Side-chain changes in a minibinder for a bacterial DUF4258 domain-containing protein

Target, a bacterial DUF4258 domain-containing protein: MSETLETVKKLVAAGQVRISEHGYDEIAADGIYVRDILAGVGKATIVEDYPTFPKGRAVLVLQFDRDTQPIHVVWGIPKGLTSPAVVVTAYRPDPDRWDRTFTKRRGKDE

Starting minibinder: DREYRKKLYKIYKRLLRKLKKRGASPKQIKKFKRLFRELSRNLGKDKREFFRLAYRIFREFDFDVEDLLEILQFVDFDD

Backbone model:
Amino acid sequence: MSETLETVKKLVAAGQVRISEHGYDEIAADGIYVRDILAGVGKATIVEDYPTFPKGRAVLVLQFDRDTQPIHVVWGIPKGLTSPAVVVTAYRPDPDRWDRTFTKRRGKDE
Amino acid sequence: DREYRKKLYKIYKRLLRKLKKRGASPKQIKKFKRLFRELSRNLGKDKREFFRLAYRIFREFDFDVEDLLEILQFVDFDD
Repeated sequence: MSETLETVKKLVAAGQVRISEHGYDEIAADGIYVRDILAGVGKATIVEDYPTFPKGRAVLVLQFDRDTQPIHVVWGIPKGLTSPAVVVTAYRPDPDRWDRTFTKRRGKDE
Repeated sequence: DREYRKKLYKIYKRLLRKLKKRGASPKQIKKFKRLFRELSRNLGKDKREFFRLAYRIFREFDFDVEDLLEILQFVDFDD
């Protein structure tokens, strides 16, 4: 259980969410929409946890869009703050790099 | 900031080693070096361009999310 992910879920449910201005164009280019990220976070499952990242705790999670297609989303909470939950980036996980559940890497050291 | 540039150079070396271990072609290595040089030029200058280049490097060279986050340690999440 990720403490960061639990916090992110609470913040999003409370409307305390921001999208990183710097990553907006790249996410949209992959056909990933903010409303799907927000709608899917309540059922998100952890993929990797980064609780000691210098700019704030972060977590990589698996979500699904409205078409039930997988998205990996990186959520962060700025260092020293309790809000907001920030969408740092998001992408479609590559099935050649991720297992069938999209939660474990294939041959990470390869 | 001199400390940030030192940290970015260490990240560069580690990612370059990763690419070589994966068997990246000389052409791929040359492109990575060019993109990372452009990334370094934007450190402390154009945060939007820095993020764009970091994301481009992450996507083009199939690096891990922790690698992207190490590069992004020099910009604020919501900045």

All structures and effects on binding described here were computed by a prediction model, not measured in a laboratory.

Design 1 introduced K21R in the binder's first helix, where K21 had no steady contact with the target. In simulations of the complex, the variant was predicted to bind as favorably as the starting design, which remained the current lead. The arginine also made no steady contact, consistent with a position outside the interface.

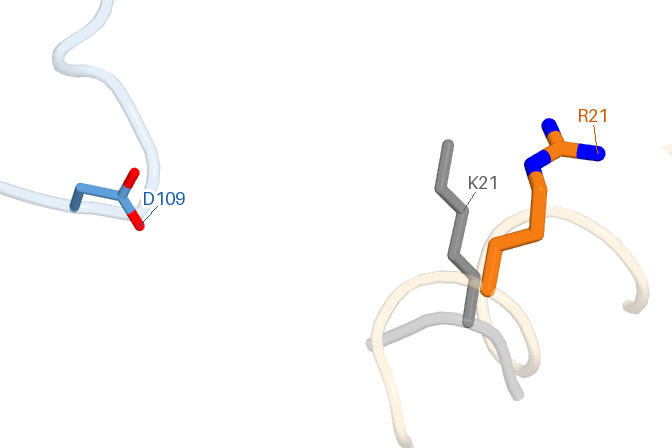
K21R with target D109; in the close-ups, the old side chain is gray, the new one orange and target residues blue. Throughout, dashed lines are the polar contacts of just the one model drawn; the text follows the consensus of the predictions, so the two can differ.

Design 2 carried E66M/F77M. E66, in helix 4, had rested on target Y50 near the like-charged E48, while F77, in the tail, had lain against target F53, K55, G56, G76, I77, V86 and V88. Predicted association was on par with the current lead, and neither change was kept. M66 reached target Y50 and F53, but M77 only grazed the surface. Relief of charge repulsion may have offset the lost packing.

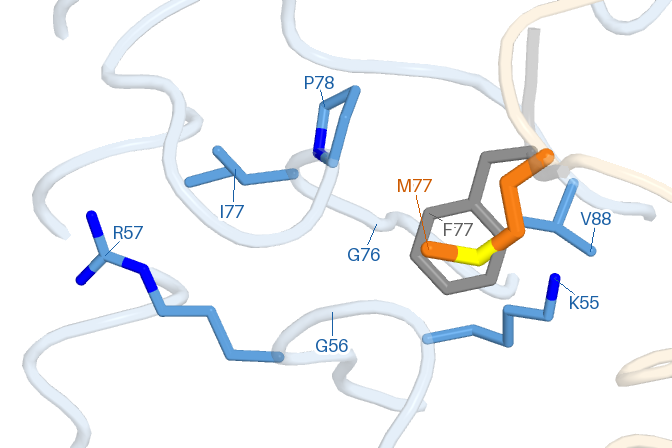
F77M with target K55, G56, R57, G76, I77, P78 and V88.

Design 3 combined D64S/V75I. D64, in the loop before helix 4, had formed salt bridges with target R97 and R105, and V75, in the tail, had brushed target K55. The variant was predicted to bind better and became the current lead. S64 gave up the salt bridges, I75 settled against target H22, and binder R22 paired with target D109. The aspartate was evidently dispensable, although neither change could be credited alone.

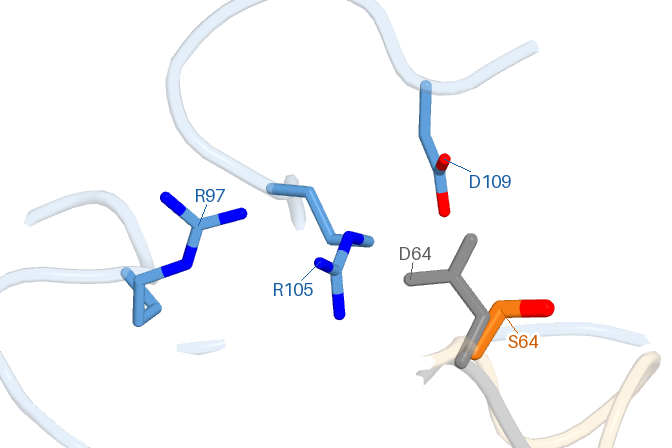
D64S with target R97, R105 and D109.

Design 4 made F51I/D79S. F51, in helix 3, had covered target H22 and G23, and the terminal D79 had leaned on H22. Modelled recognition of the target was far poorer than in the current lead, and the pair was dropped. I51 kept H22 but lost G23, S79 only skimmed target R18, and binder Y55 lost its hydrogen bond to target D30. A flat ring may suit the space over a glycine better than a shorter, branched chain, though D79S could also have contributed.

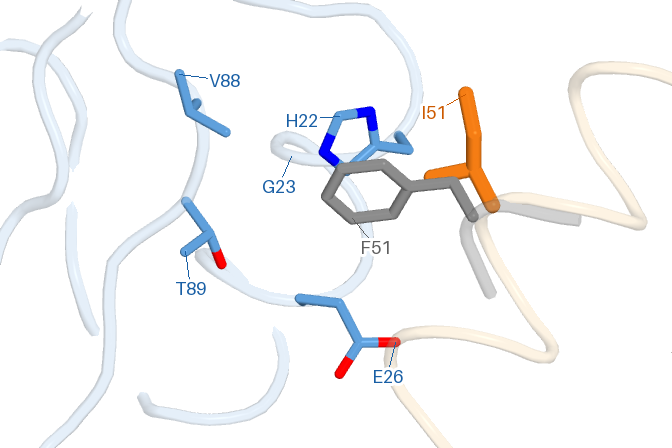
F51I with target H22, G23, E26, V88 and T89.

Design 5 introduced V65I/D78E. V65, in helix 4, had nestled among target Y50, L60, V74 and Y91, while D78 had touched target V86 and formed a salt bridge with R18. The variant was predicted to bind far less tightly than the current lead and was set aside. The model could not place it reliably, so no new contacts could be assigned. An extra carbon might have overfilled the hydrophobic site at position 65, but this remained conjecture.

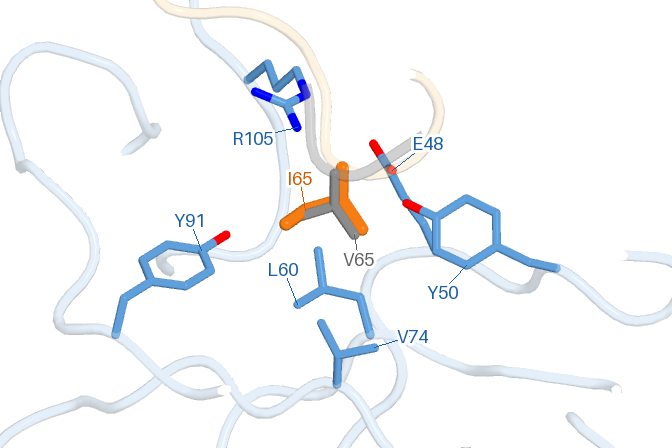
V65I with target E48, Y50, L60, V74, Y91 and R105.

Design 6 made the single change F77P. The ring of F77 had occupied the patch around target G56, G76, I77, P78, V86 and V88, with its backbone hydrogen-bonded to target S20. In simulations, the variant was predicted to bind less favorably than the current lead and was not retained. P77 made no steady contact, and binder Q73, I75 and D78 also lost packing. The tail had probably lost its hydrophobic anchor, with no neighbor able to substitute.

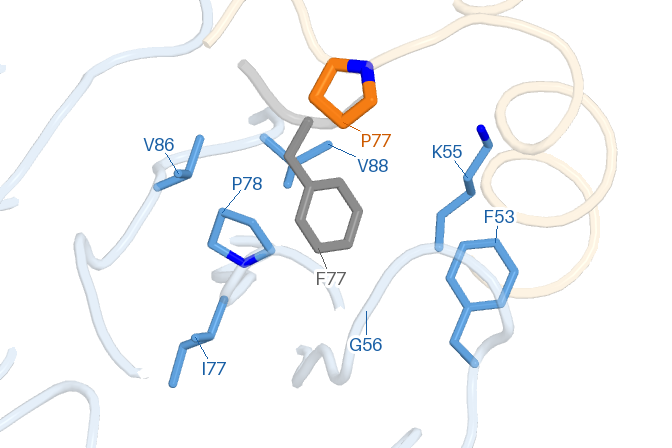
F77P with target F53, K55, G56, I77, P78, V86 and V88.

Design 7 carried R48K/E70Q. R48, in helix 3, had formed a salt bridge with target D25 and a hydrogen bond to the backbone of E21; E70, in helix 4, had lightly touched target F53. Computed association was favored over the current lead, which this design replaced. K48 kept the salt bridge without the hydrogen bond, and Q70 stayed peripheral. These contacts did not explain the gain.

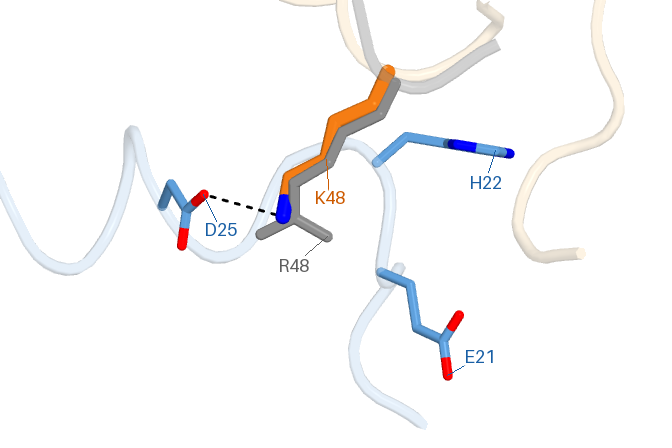
R48K with target E21, H22 and D25.

Design 8 combined R52K/Q73Y. R52, in helix 3, had grazed target E26, and Q73, in helix 4, had rested on target F53. The model predicted worse binding, so the current lead stood. K52 lay against E26, and Y73 shifted to target P54 and K55, while binder D78 lost its contacts with target S20 and E21. The larger ring may have unsettled the tail, although its effect was not isolated.

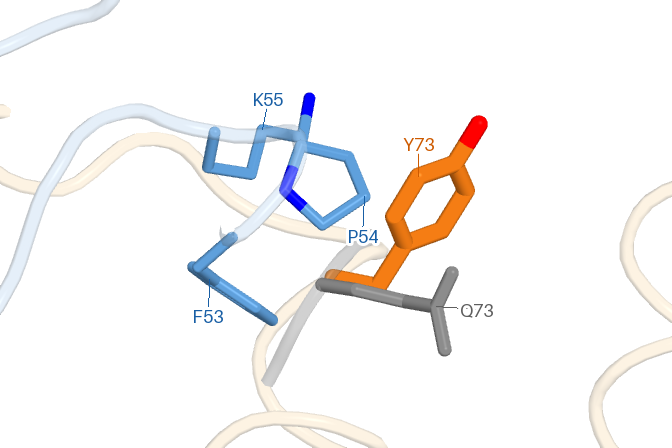
Q73Y with target F53, P54 and K55.

Design 9 made D62S/L69F. D62, in the loop before helix 4, had formed salt bridges with target R97 and R105, and L69, within that helix, had lain against target Y50 and F53. Predicted recognition was far poorer than in the current lead, and both changes were discarded. S62 still touched R97 but lost the salt bridges, while F69 extended to target A58 and V74. Lost charge pairing, crowding by the ring, or both could have been responsible.

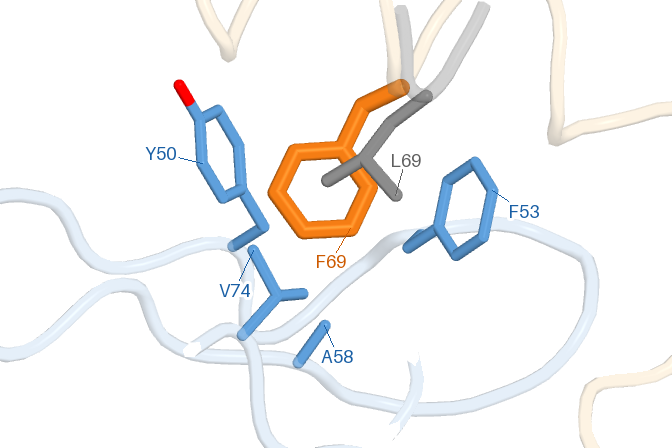
L69F with target Y50, F53, A58 and V74.

Design 10 introduced K47D/Y55H/E66R/D78F. K47 had touched target H22, Y55 had contacted target E26 and D30, and E66 had rested on target Y50. D78 had paired with target R18 but lay near the like-charged E21. The variant was predicted to bind more tightly and became the current lead. F78 spread over target K55, G56, G76, I77, P78, V86 and V88, much of it formerly covered by binder F77. H55 hydrogen-bonded to target T89, R66 stayed on Y50, and D47 made little contact. Burying a ring in place of an acid plausibly helped, but the credit belonged to the set.

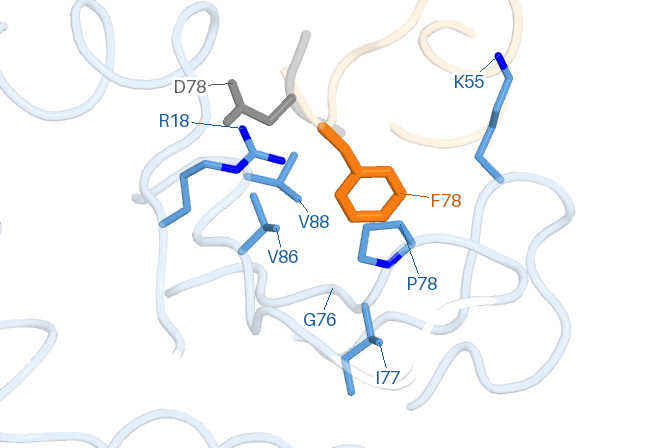
D78F with target R18, K55, G76, I77, P78, V86 and V88.

Design 11 carried D47T/F58I/S64E/D79N. F58, in helix 3, had leaned on target Y91, and D79 had made a backbone hydrogen bond with target R18. D47 had only brushed target H22, as had S64 target R105 and D109. The modelled complex was less favorable than that of the current lead, and the variant was dropped. I58 lost Y91, and E64 sat near the like-charged target E48, both plausible costs. T47 touched H22, and N79 formed a backbone hydrogen bond with target E21.

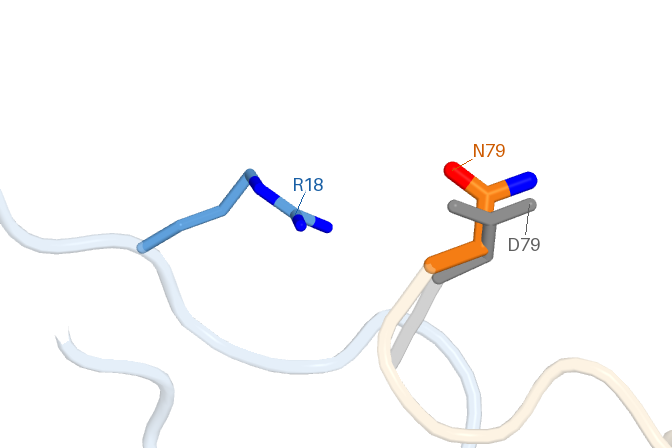
D79N with target R18.

Design 12 tested H55K alone. H55, in helix 3, had lain against target E26 and T89 and hydrogen-bonded to the latter. Modelled association was disfavored relative to the current lead, so histidine stayed. The lysine kept the hydrogen bond and added another to the backbone of target A90, plus a salt bridge with target D30, but no longer packed against T89. A compact ring may fit better here than a flexible charged chain that is costly to immobilize and strip of water.

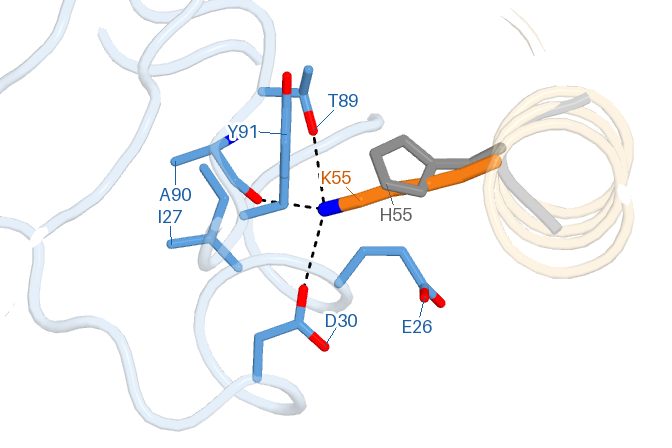
H55K with target E26, I27, D30, T89, A90 and Y91.

Design 13 made F58N, replacing the binder ring that had rested on target Y91. Binding was predicted to be worse, and the change was not kept. N58 made no steady contact, and binder V65 lost target V74, although new polar contacts appeared with target R97, R105 and K108. Since isoleucine had also failed to reach Y91, the size and aromatic face of phenylalanine probably mattered.

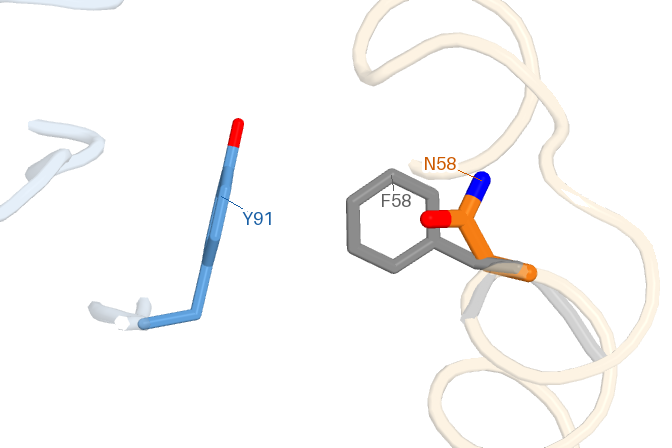
F58N with target Y91.

Design 14 combined R59I/R66I. R59, in helix 3, had formed a salt bridge with target D30 and touched Y91, while R66 had lain on target Y50. Computed recognition was about equal to that of the current lead, which was retained. I59 kept Y91 without the salt bridge, and I66 contacted target Y50 and F53. Nonpolar packing apparently could stand in for the two charges.

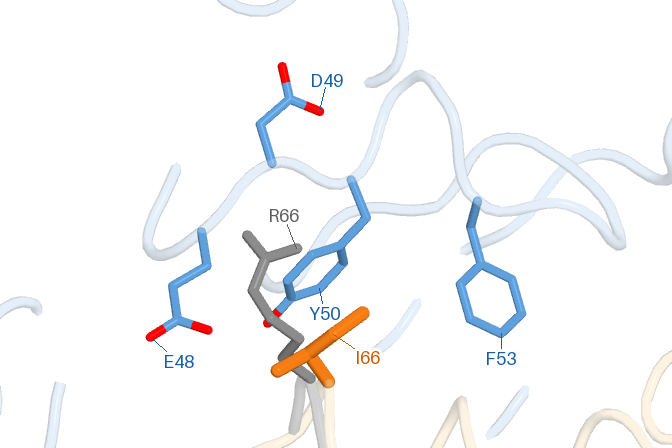
R66I with target E48, D49, Y50 and F53.

Design 15 introduced R22Q/L69M. R22, in helix 1, had sat near the like-charged target R105, and L69 had contacted target Y50 and F53. The variant was predicted to bind less tightly than the current lead and was set aside. Q22 made no steady contact, M69 traded Y50 for target V74, and binder F77 lost F53. Together with design 9, this suggested that leucine fitted best, although neither replacement was tested alone.

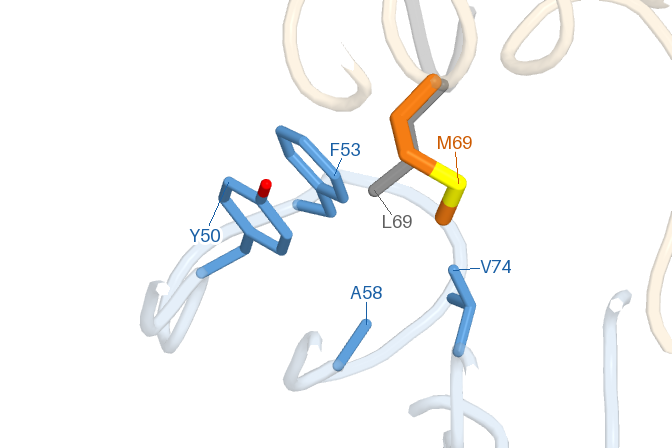
L69M with target Y50, F53, A58 and V74.

Design 16 made R14K in helix 1, where R14 had no steady target contact. In simulations, the variant was predicted to bind as favorably as the current lead and was not adopted. The lysine likewise stayed clear of the target, so the swap probably left the interface undisturbed.

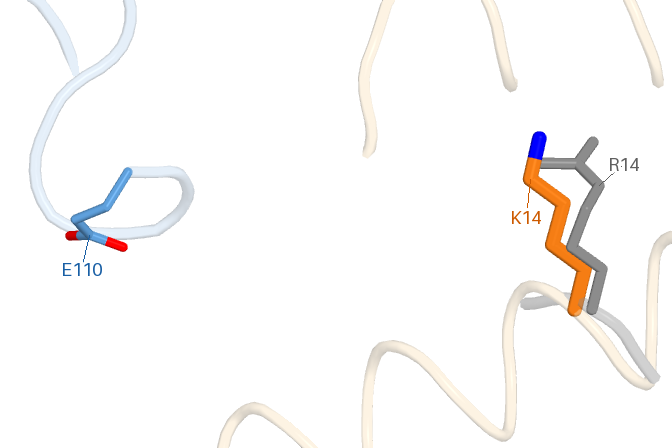
R14K with target E110.

Design 17 carried R66M/F78L. R66 had rested on target Y50, and F78 had filled the patch around target G76 and V86. Predicted association was on par with the current lead, which stayed in place. M66 added target F53, while L78 kept target G56, G76, P78 and V86 but lost K55, I77 and V88. Either a smaller hydrophobic anchor sufficed or methionine made up the difference.

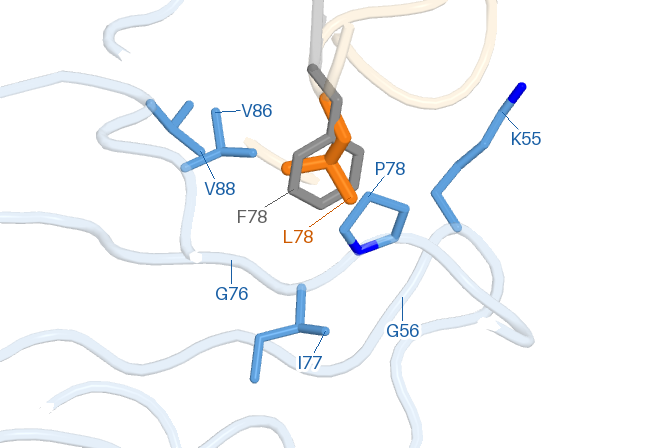
F78L with target K55, G56, G76, I77, P78, V86 and V88.

Design 18 applied F77P to the current lead, in which F77 had touched target F53, K55 and V88 and made a backbone hydrogen bond with S20. The model predicted better binding, and the change was kept. P77 preserved the S20, F53 and K55 contacts, while binder F51 gained target V88 and binder F78 gained F53. The contrast with design 6 probably arose because F78 now anchored the tail, leaving proline free to stiffen it and make room.

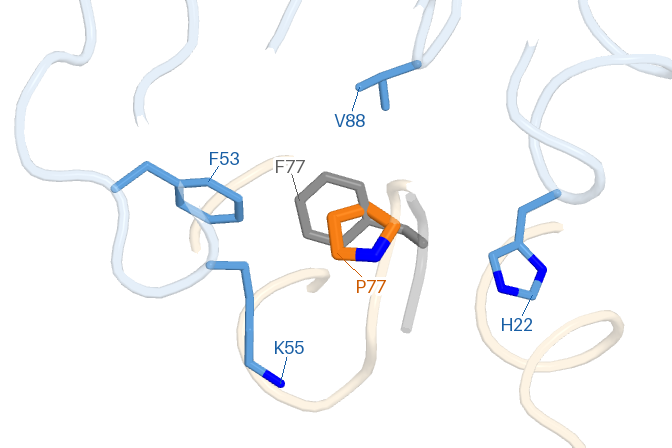
F77P with target H22, F53, K55 and V88.

Design 18 was the best overall. It carried K47D/R48K/Y55H/D64S/E66R/E70Q/V75I/F77P/D78F and was predicted to bind far better than the starting design, with a confidently modelled interface.

Final minibinder: DREYRKKLYKIYKRLLRKLKKRGASPKQIKKFKRLFRELSRNLGKDDKEFFRLAHRIFREFDFSVRDLLQILQFIDPFD

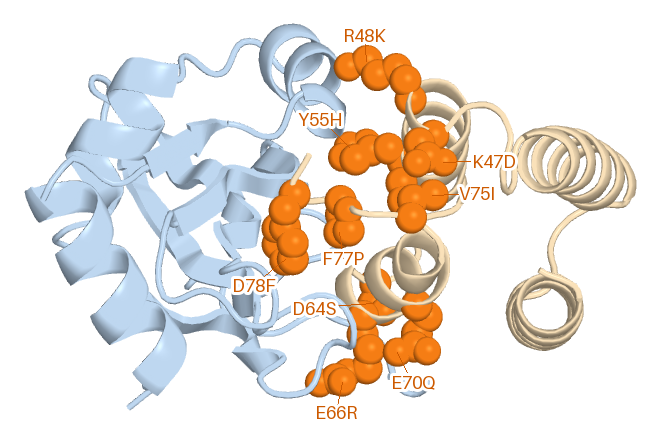
The final complex, with the target pale blue, the binder pale orange and side chains that differ from the start as orange spheres.

Overall, the predictions favored a hydrophobic anchor in the binder's tail, set into the patch around target G56, G76, P78, V86 and V88. Phenylalanine at position 78 served this role, and proline at 77 helped only in a design that had it. Helix 3 did best with rings: F51 over target H22 and G23, H55 against target T89, and F58 on target Y91. Helix 4 did best with modest aliphatic side chains, V65 among target Y50, L60, V74 and Y91, and L69 against target Y50 and F53. The best design also paired binder D62 with target R97 and R105, and binder K48 with target D25. Positions 14, 21, 59 and 66 tolerated the changes tried.

The predictions argued most directly against losing the ring at 58, placing lysine at 55, or placing proline at 77 without a neighboring anchor. Combined changes also cautioned against shrinking F51, enlarging V65 or Q73, replacing L69, removing the charge at 62, or putting glutamate at 64 near target E48. Added salt bridges and hydrogen bonds did not reliably improve predicted binding when close packing was lost.